# An antibody Fv against a Cyanovirin-N domain-containing protein

This site on a Cyanovirin-N domain-containing protein from Aspergillaceae presents mixed chemistry in a small space: a basic loop, strands with exposed backbone and nonpolar side chains, and a nearby pair of glutamates. Any polar group that a binder covers there loses water and needs a replacement partner.

Target sequence: MAFHKSSQNITLKDNHILTGNCRTRKNAWLYSEIDLNKYLGNVNGKFHWGDNSFTKSASQVHLALEGGEGRPMLHAQLNDRHGGVQSASVDLGESIRNEGGELVFRPVGS

Starting Fv: VH: QVQLVQSGAEVKKPGASVKVSCKAFGYTSFSYLLHWVRQAPGQGLEWVGWINMKDGNTNYAQKFQGRVTMTRDTSISTAYMELSRLRSDDTAVYYCARERRQEPPLGIWGQGTMVTVSS VL: DIQMTQSPSSVSASVGDRVTIACRASESIEKYVNWYQQRPGKAPQLLIYAASTLESGVPSRFSGSGSGTDFTLTINSLQPEDFATYYCQQDDTERDTFGGGTKLEIK

Predicted structure:
Amino acid sequence: MAFHKSSQNITLKDNHILTGNCRTRKNAWLYSEIDLNKYLGNVNGKFHWGDNSFTKSASQVHLALEGGEGRPMLHAQLNDRHGGVQSASVDLGESIRNEGGELVFRPVGS
Amino acid sequence: QVQLVQSGAEVKKPGASVKVSCKAFGYTSFSYLLHWVRQAPGQGLEWVGWINMKDGNTNYAQKFQGRVTMTRDTSISTAYMELSRLRSDDTAVYYCARERRQEPPLGIWGQGTMVTVSS
Amino acid sequence: DIQMTQSPSSVSASVGDRVTIACRASESIEKYVNWYQQRPGKAPQLLIYAASTLESGVPSRFSGSGSGTDFTLTINSLQPEDFATYYCQQDDTERDTFGGGTKLEIK
Repeated sequence: MAFHKSSQNITLKDNHILTGNCRTRKNAWLYSEIDLNKYLGNVNGKFHWGDNSFTKSASQVHLALEGGEGRPMLHAQLNDRHGGVQSASVDLGESIRNEGGELVFRPVGS
Repeated sequence: QVQLVQSGAEVKKPGASVKVSCKAFGYTSFSYLLHWVRQAPGQGLEWVGWINMKDGNTNYAQKFQGRVTMTRDTSISTAYMELSRLRSDDTAVYYCARERRQEPPLGIWGQGTMVTVSS
Repeated sequence: DIQMTQSPSSVSASVGDRVTIACRASESIEKYVNWYQQRPGKAPQLLIYAASTLESGVPSRFSGSGSGTDFTLTINSLQPEDFATYYCQQDDTERDTFGGGTKLEIK
């Protein structure tokens, strides 16, 4: 289950730190942070999980909770390999999970 | 290293209240549940409840509803358990115990506080 | 609430024996069972969590198994320091429940 369905006050700090109050099996809400720069990079103007340091070549970084379900979409302008800039977005729920009240990275197919 | 240090032994009469404290030392995050567990002499462990140290929300075992109040003071990293209208079968060692980081198992225990209720 | 039934209530064994302690939940708790050791006069100490995962520093002679409703703690090659009372505990729900305990006496 995507972390946004079990988390409240989902925010982005300093362009790369995802925060939230995450629900546990005990129905308690625990504050958690995860540094997206450890797990998310920029490959030719597109976000790439399993890479790192996406903010080094990004601008206009923001988090938006989109759609009726409030999907946690990270947006940025990412430099490409040709000196240009691409508008990019990624659903953080693809690889970020709430496990026991902690935000964790779980790569797809792992 | 996180340690939990509890207040000293208490002797109370039936009908009184007791308030036990549990102070956390070492690396301290308030993003954990702090539990209270008691053990009457010669008996097994009995879960009393938990408090979320960050937001103060609580959950109590059914038998203690209406008699137990758990609170905390984050400025001194201390949790409290107050049990009211004491009776002799409340005589027990009261432990505080803390979940491992965002995992429910109780990995860190206080030394226990003996509460004796005698007429 | 989920009831945890622990058996036997006591057991006597010799050093070197293999001892098995059982715990049954009144409803499925998946793998969310923990085992604690309590030596006389001491606070409980976590041995095993999530049914089978050893806590750091716990000797490998301790093992846990089970899922659903039936769980076991096994001590292979019992040592003198294993004299203690052992408790299972479920933490699947909002409210924890402990088993009644098993007192292990070493002959």

Residues are numbered sequentially along each chain, not by an antibody scheme. Every structure was predicted, and every effect came from comparing computed interfaces rather than from measurement.

## The basic loop and the neighbouring strand

The first step combined heavy K54R/D55F with light Y32G/E94R. Heavy Lys54 had rested on target Tyr31, and heavy Asp55 had grazed target Trp29. Light Tyr32 had lain against target Arg25, and light Glu94 against target Lys26 and Asn27. Predicted affinity decreased sharply, and the starting design was kept. The variant could not be placed reliably. Removing an aromatic ring and bringing a positive charge to a basic loop may both have hurt, but the four effects could not be separated.

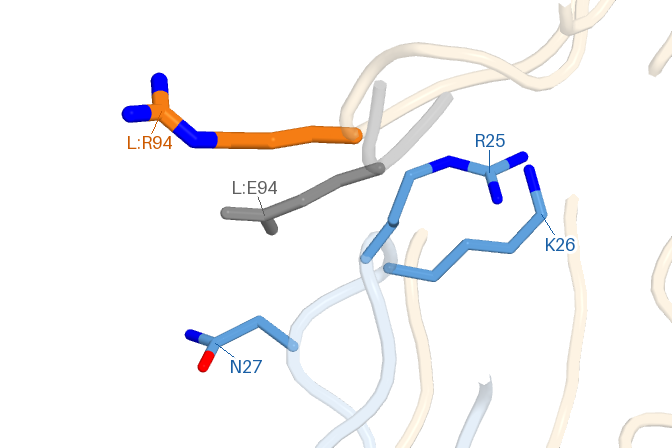
Light E94R overlaid on the earlier pose, with the old side chain in gray, the new in orange, and target Arg25, Lys26 and Asn27 in blue. These views use one predicted model apiece and draw its polar contacts as dashes; some don't hold up in repeat predictions, and the text doesn't count them.

Light D91M replaced a CDR-L3 aspartate that held target Arg25 through a salt bridge and a backbone hydrogen bond. The calculation disfavored it, and it was dropped. No dependable binding geometry emerged, though the longer methionine may have been hard to fit beside the loop.

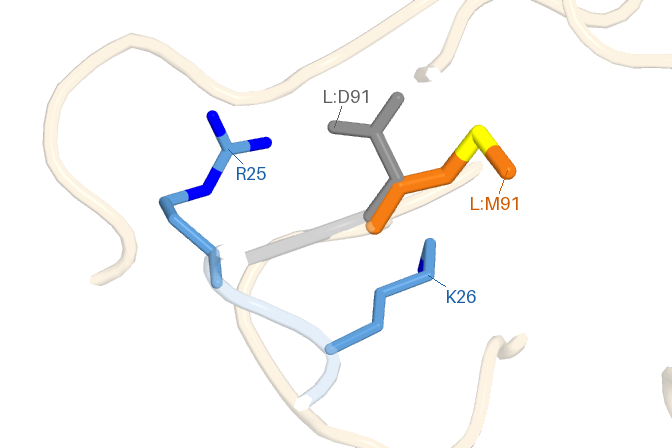
Light D91M overlaid on the earlier pose, beside target Arg25 and Lys26.

Heavy K54Q changed the CDR-H2 lysine that rested on target Tyr31. Predicted binding improved, and this became the best design so far. The glutamine lay against target Leu30 and Tyr31 and hydrogen-bonded to target Asn21 and the Tyr31 backbone. An amide can both donate and accept hydrogen bonds, which probably suited these strands better than lysine's donor-only tip.

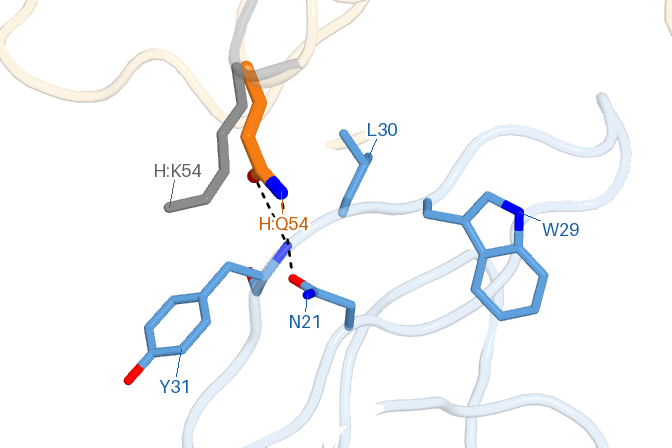
Heavy K54Q with target Asn21, Trp29, Leu30 and Tyr31.

The next step joined heavy L33D/N52P to light Y32R/E94G. Heavy Leu33 had sat against target Lys26 and Ala28, and heavy Asn52 had hydrogen-bonded to the backbone of target Trp29. Light Tyr32 and Glu94 had together covered target Arg25 through Asn27. The predicted effect was strongly negative, so the set was discarded. With no trustworthy model of the complex, no single mutation could be blamed. Plausible costs included burying a carboxylate and introducing proline, which cannot donate a hydrogen bond.

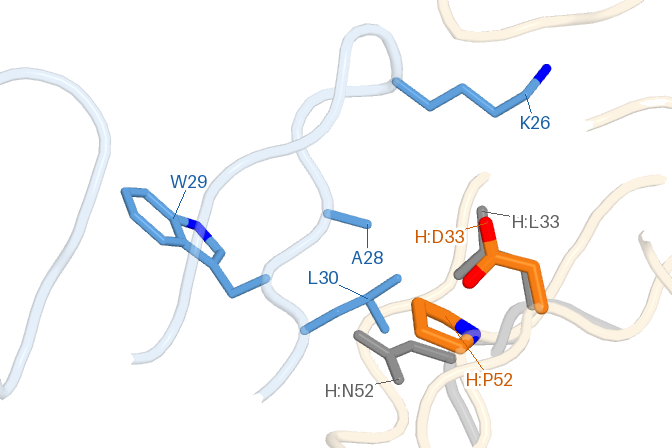
Heavy L33D/N52P overlaid on the earlier pose, near target Lys26, Ala28, Trp29 and Leu30.

## The rim of the interface

Light T93S removed a methyl group from a CDR-L3 residue that, in the best design so far, only brushed target Lys26. Predicted binding was essentially unchanged, and threonine stayed. Serine made the same glancing contact, suggesting that the methyl mattered little, although heavy Pro104 lost its packing against that lysine.

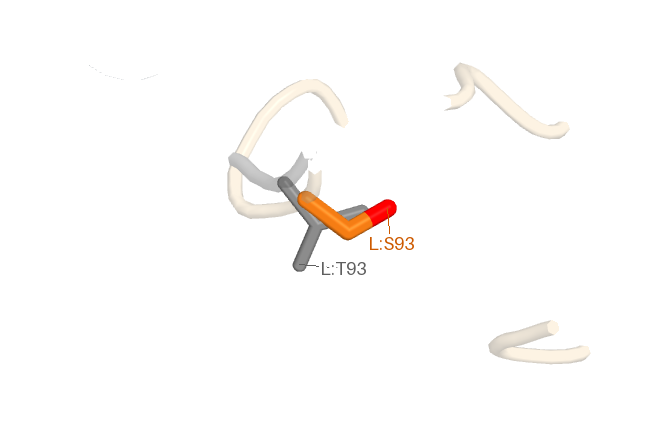
Light T93S, with no target residue near enough to draw.

Heavy E103D shortened a CDR-H3 glutamate that had no persistent contact with the target. The predicted effect was neutral, and the mutation was not kept. Aspartate found no steady partner either, as might be expected when the charge is preserved and the reach reduced.

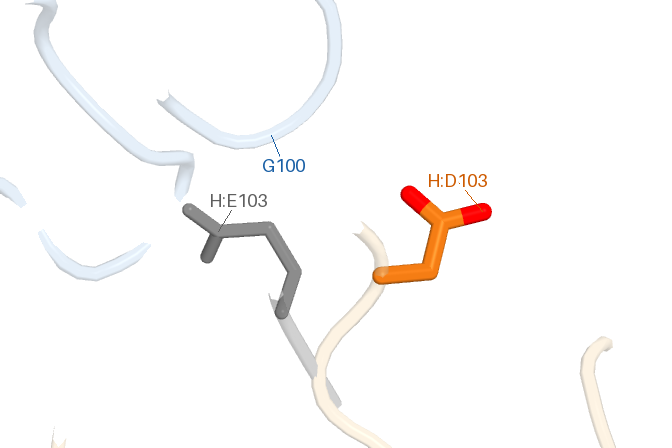
Heavy E103D near target Gly100, with the earlier binder overlaid on the new pose.

Heavy D55L put a nonpolar side chain in place of the CDR-H2 aspartate that grazed target Trp29. This was expected to reduce affinity greatly and was set aside. The Fv no longer had a well-defined placement. So faint an original contact did not explain the loss; perhaps the aspartate supported the turn of its own loop.

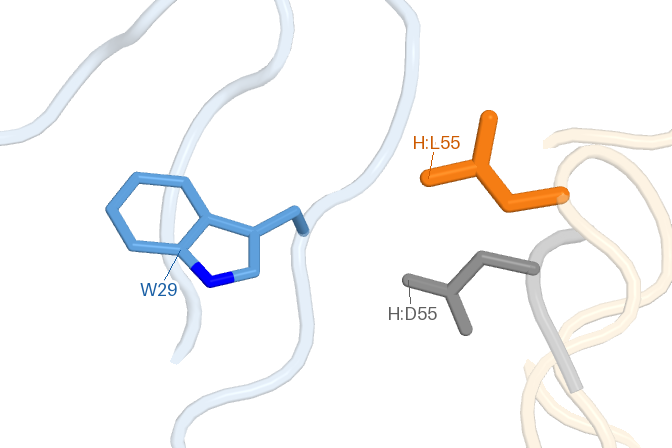
Heavy D55L beside target Trp29.

Heavy D55Y placed an aromatic ring at the same position, on the fringe of target Trp29. Predicted affinity decreased, and aspartate was retained. The tyrosine hydrogen-bonded to target Asn21, and heavy Arg101 reached target Glu102. However, heavy Gln54 lost its bonds to target Asn21 and the Tyr31 backbone, along with its packing on target Leu30. The ring apparently displaced a useful neighbour, and both substitutions suggested that this position prefers a small polar residue.

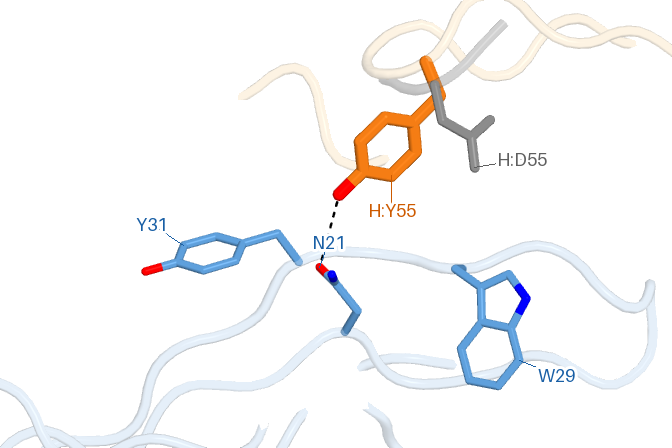
Heavy D55Y with target Asn21, Trp29 and Tyr31.

Light E94T exchanged the glutamate lying along target Lys26 and Asn27 for a shorter, neutral residue. The calculation showed no real preference, so glutamate remained. Threonine only skimmed the lysine, implying that neither the charge nor the fuller contact was essential here.

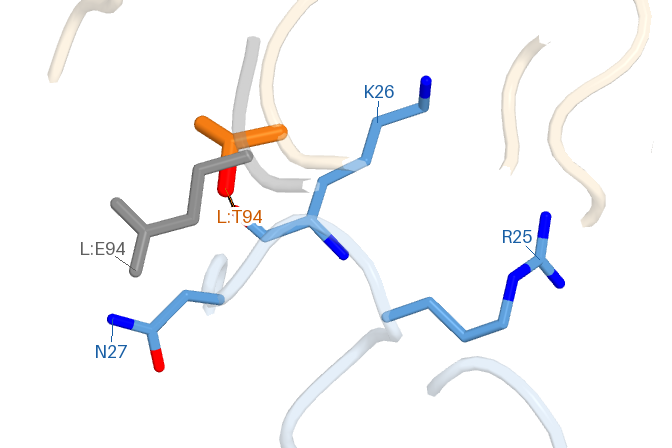
Light E94T next to target Arg25, Lys26 and Asn27.

## Around target Lys26, Ala28 and Leu30

Heavy L33I substituted an isomer for the CDR-H1 leucine that sat against target Lys26 and Ala28. Predicted binding was reduced, and leucine stayed. Isoleucine kept the alanine contact but lost the lysine, and a new hydrogen bond from heavy Arg101 to the backbone of target Tyr31 did not compensate. Branching closer to the backbone probably gave a poorer fit to the lysine's aliphatic stem.

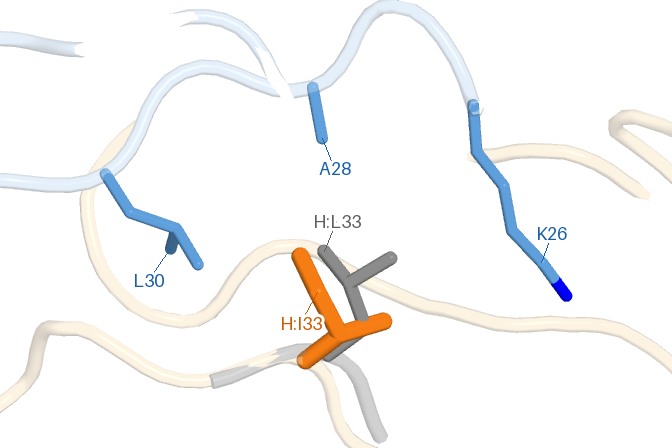
Heavy L33I with target Lys26, Ala28 and Leu30.

Heavy W50V shrank the CDR-H2 tryptophan that also covered target Lys26 and Ala28. It was strongly disfavored by the calculation and went no further. The model gave no convincing complex, presumably because valine could not replace the broad, flat surface of the indole.

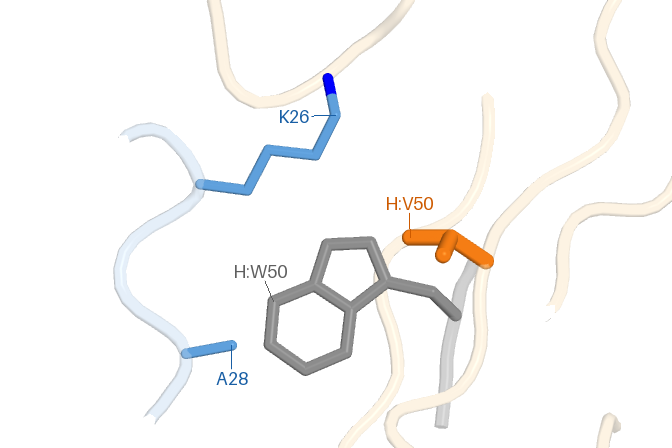
Heavy W50V beside target Lys26 and Ala28.

Heavy S31D added a charge at a CDR-H1 serine that by then lightly touched target Leu30 and Tyr31. The predicted effect was negative, and serine was kept. Aspartate touched the same residues just as lightly, while CDR-H3 contacts shifted. Heavy Glu99 gained a salt bridge to target Lys26, heavy Arg101 engaged target Gly101 and Glu102, and heavy Pro104 lost its packing on the lysine. These changes offered no clear explanation for the decline.

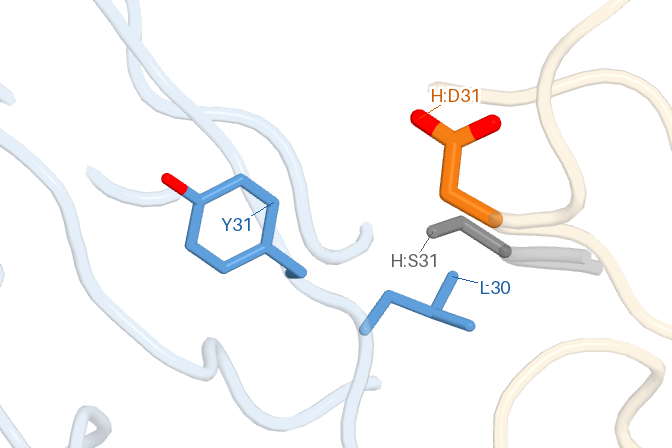
Heavy S31D near target Leu30 and Tyr31.

Light D91S put a small hydroxyl side chain in place of the aspartate that was salt-bridged and backbone-bonded to target Arg25. Predicted affinity increased, and the mutation joined heavy K54Q in the best design so far. Serine itself scarcely met target Arg25 and Lys26. Elsewhere, heavy Glu99 formed a salt bridge with target Lys26, and heavy Arg101 settled on target Leu30 and bonded to the Tyr31 backbone. Since methionine had also removed the charge, the benefit more likely depended on serine's small size, which may have let CDR-H3 sit closer.

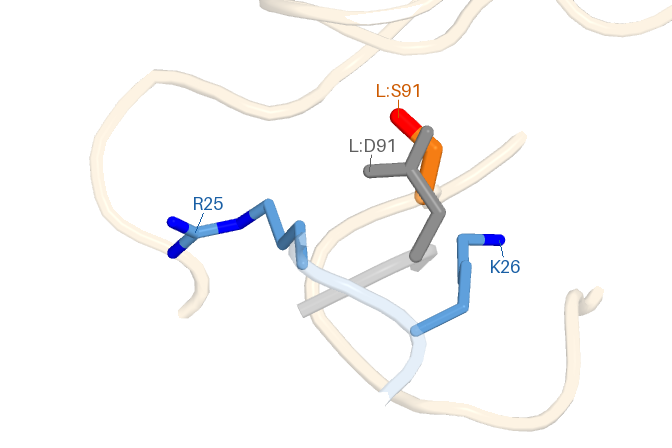
Light D91S with target Arg25 and Lys26.

Heavy Y32N removed a CDR-H1 ring that made only marginal contact with target Leu30. Predicted binding was greatly reduced, so tyrosine remained. Asparagine kept the marginal contact, but heavy Gln54 lost its hydrogen bond to target Asn21 and its packing on Leu30. The ring may have braced the surrounding heavy-chain loops.

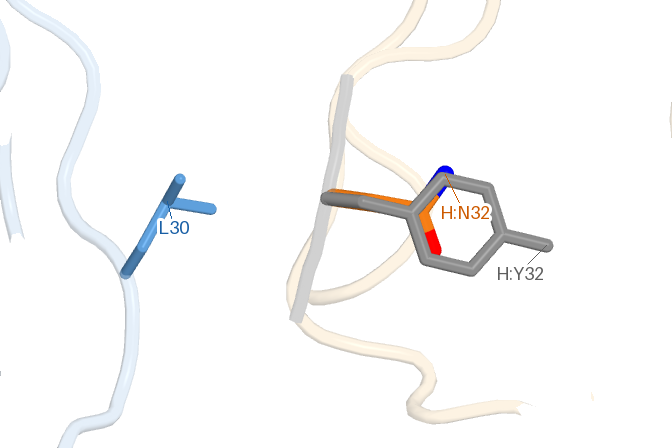
Heavy Y32N beside target Leu30.

## CDR-H3 between the basic loop and the acidic patch

Heavy P104Y replaced a proline that now only brushed target Arg25 and Lys26. Predicted affinity hardly moved, and the mutation was not carried forward. Tyrosine spread over target Thr24, Arg25, Lys26 and Gly100 and hydrogen-bonded to the Arg25 backbone. Light Tyr32, however, lost a hydrogen bond it had been making to that arginine, so gains and losses may have cancelled.

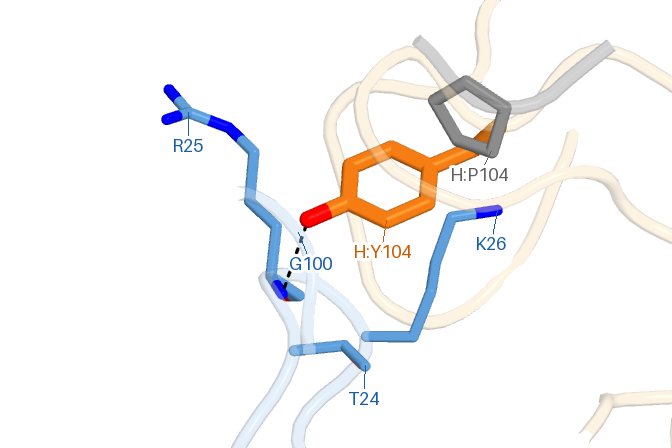
Heavy P104Y among target Thr24, Arg25, Lys26 and Gly100.

Another step combined heavy Q102R/P104G with light D92G/R95P. Heavy Gln102 had rested on target Glu99 and hydrogen-bonded to target Glu102, while heavy Pro104 had skimmed the basic loop. Light Asp92 had formed a salt bridge with target Arg25, and light Arg95 had no lasting target contact. The combination was favored by the calculation and was kept.

Heavy Arg102 formed salt bridges with both target glutamates and lay against target Val104, although it also approached the like charge of target Arg106. Light Gly92 hydrogen-bonded through its backbone to target Arg25. Heavy Gly104 and light Pro95 had no steady target partners, and light Glu94 lost contact with target Asn27. Charge pairing at the acidic patch was a plausible source of the gain, but none of these mutations was tested alone.

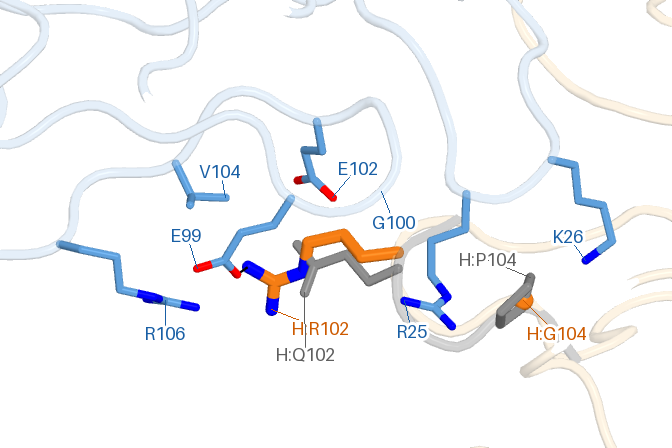
Heavy Q102R/P104G with target Arg25, Lys26, Glu99, Glu102, Val104 and Arg106.

## The interface as a whole

The best design overall carried heavy K54Q/Q102R/P104G and light D91S/D92G/R95P. Its predicted binding was greatly improved over the start, and its interface was modelled with confidence.

Final Fv: VH: QVQLVQSGAEVKKPGASVKVSCKAFGYTSFSYLLHWVRQAPGQGLEWVGWINMQDGNTNYAQKFQGRVTMTRDTSISTAYMELSRLRSDDTAVYYCARERRREGPLGIWGQGTMVTVSS VL: DIQMTQSPSSVSASVGDRVTIACRASESIEKYVNWYQQRPGKAPQLLIYAASTLESGVPSRFSGSGSGTDFTLTINSLQPEDFATYYCQQSGTEPDTFGGGTKLEIK

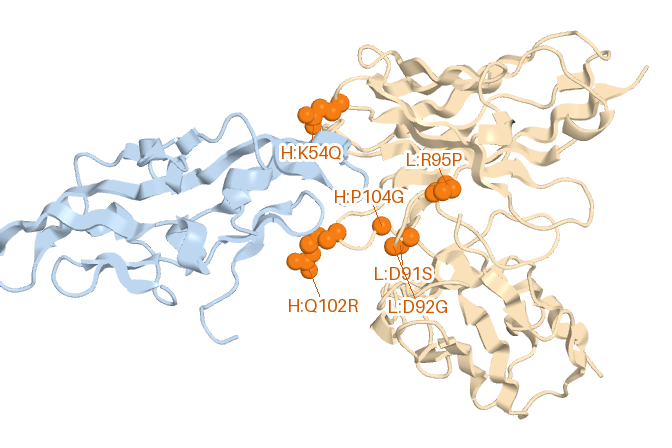
The final complex, with the target in pale blue, the binder in pale orange and side chains that differ from the start as orange spheres.

The predictions favor a binder that surrounds target Lys26, with heavy Leu33 and Trp50 supplying nonpolar surface against it and Ala28, and the carboxylates of heavy Glu99 and light Asp96 pairing with its charge. Along the adjoining strand they favor hydrogen-bond partners for the target backbone: amides at heavy 52 and 54, supported by heavy Arg101. In the preferred model, target Arg25 met the ring of light Tyr32 and the backbone of light Gly92, while heavy Arg102 faced the acidic patch. At light 91, a small serine was preferred even at the cost of a salt bridge.

The calculations argue against shrinking heavy Trp50, changing the branching of heavy Leu33, adding an acid at heavy 31, or placing a long side chain at light 91. They also favor keeping a small polar residue at heavy 55 and the ring at heavy 32, although both hardly touched the target. Added contacts did not reliably raise predicted affinity, so a mutation is best judged together with what its neighbours gain or lose.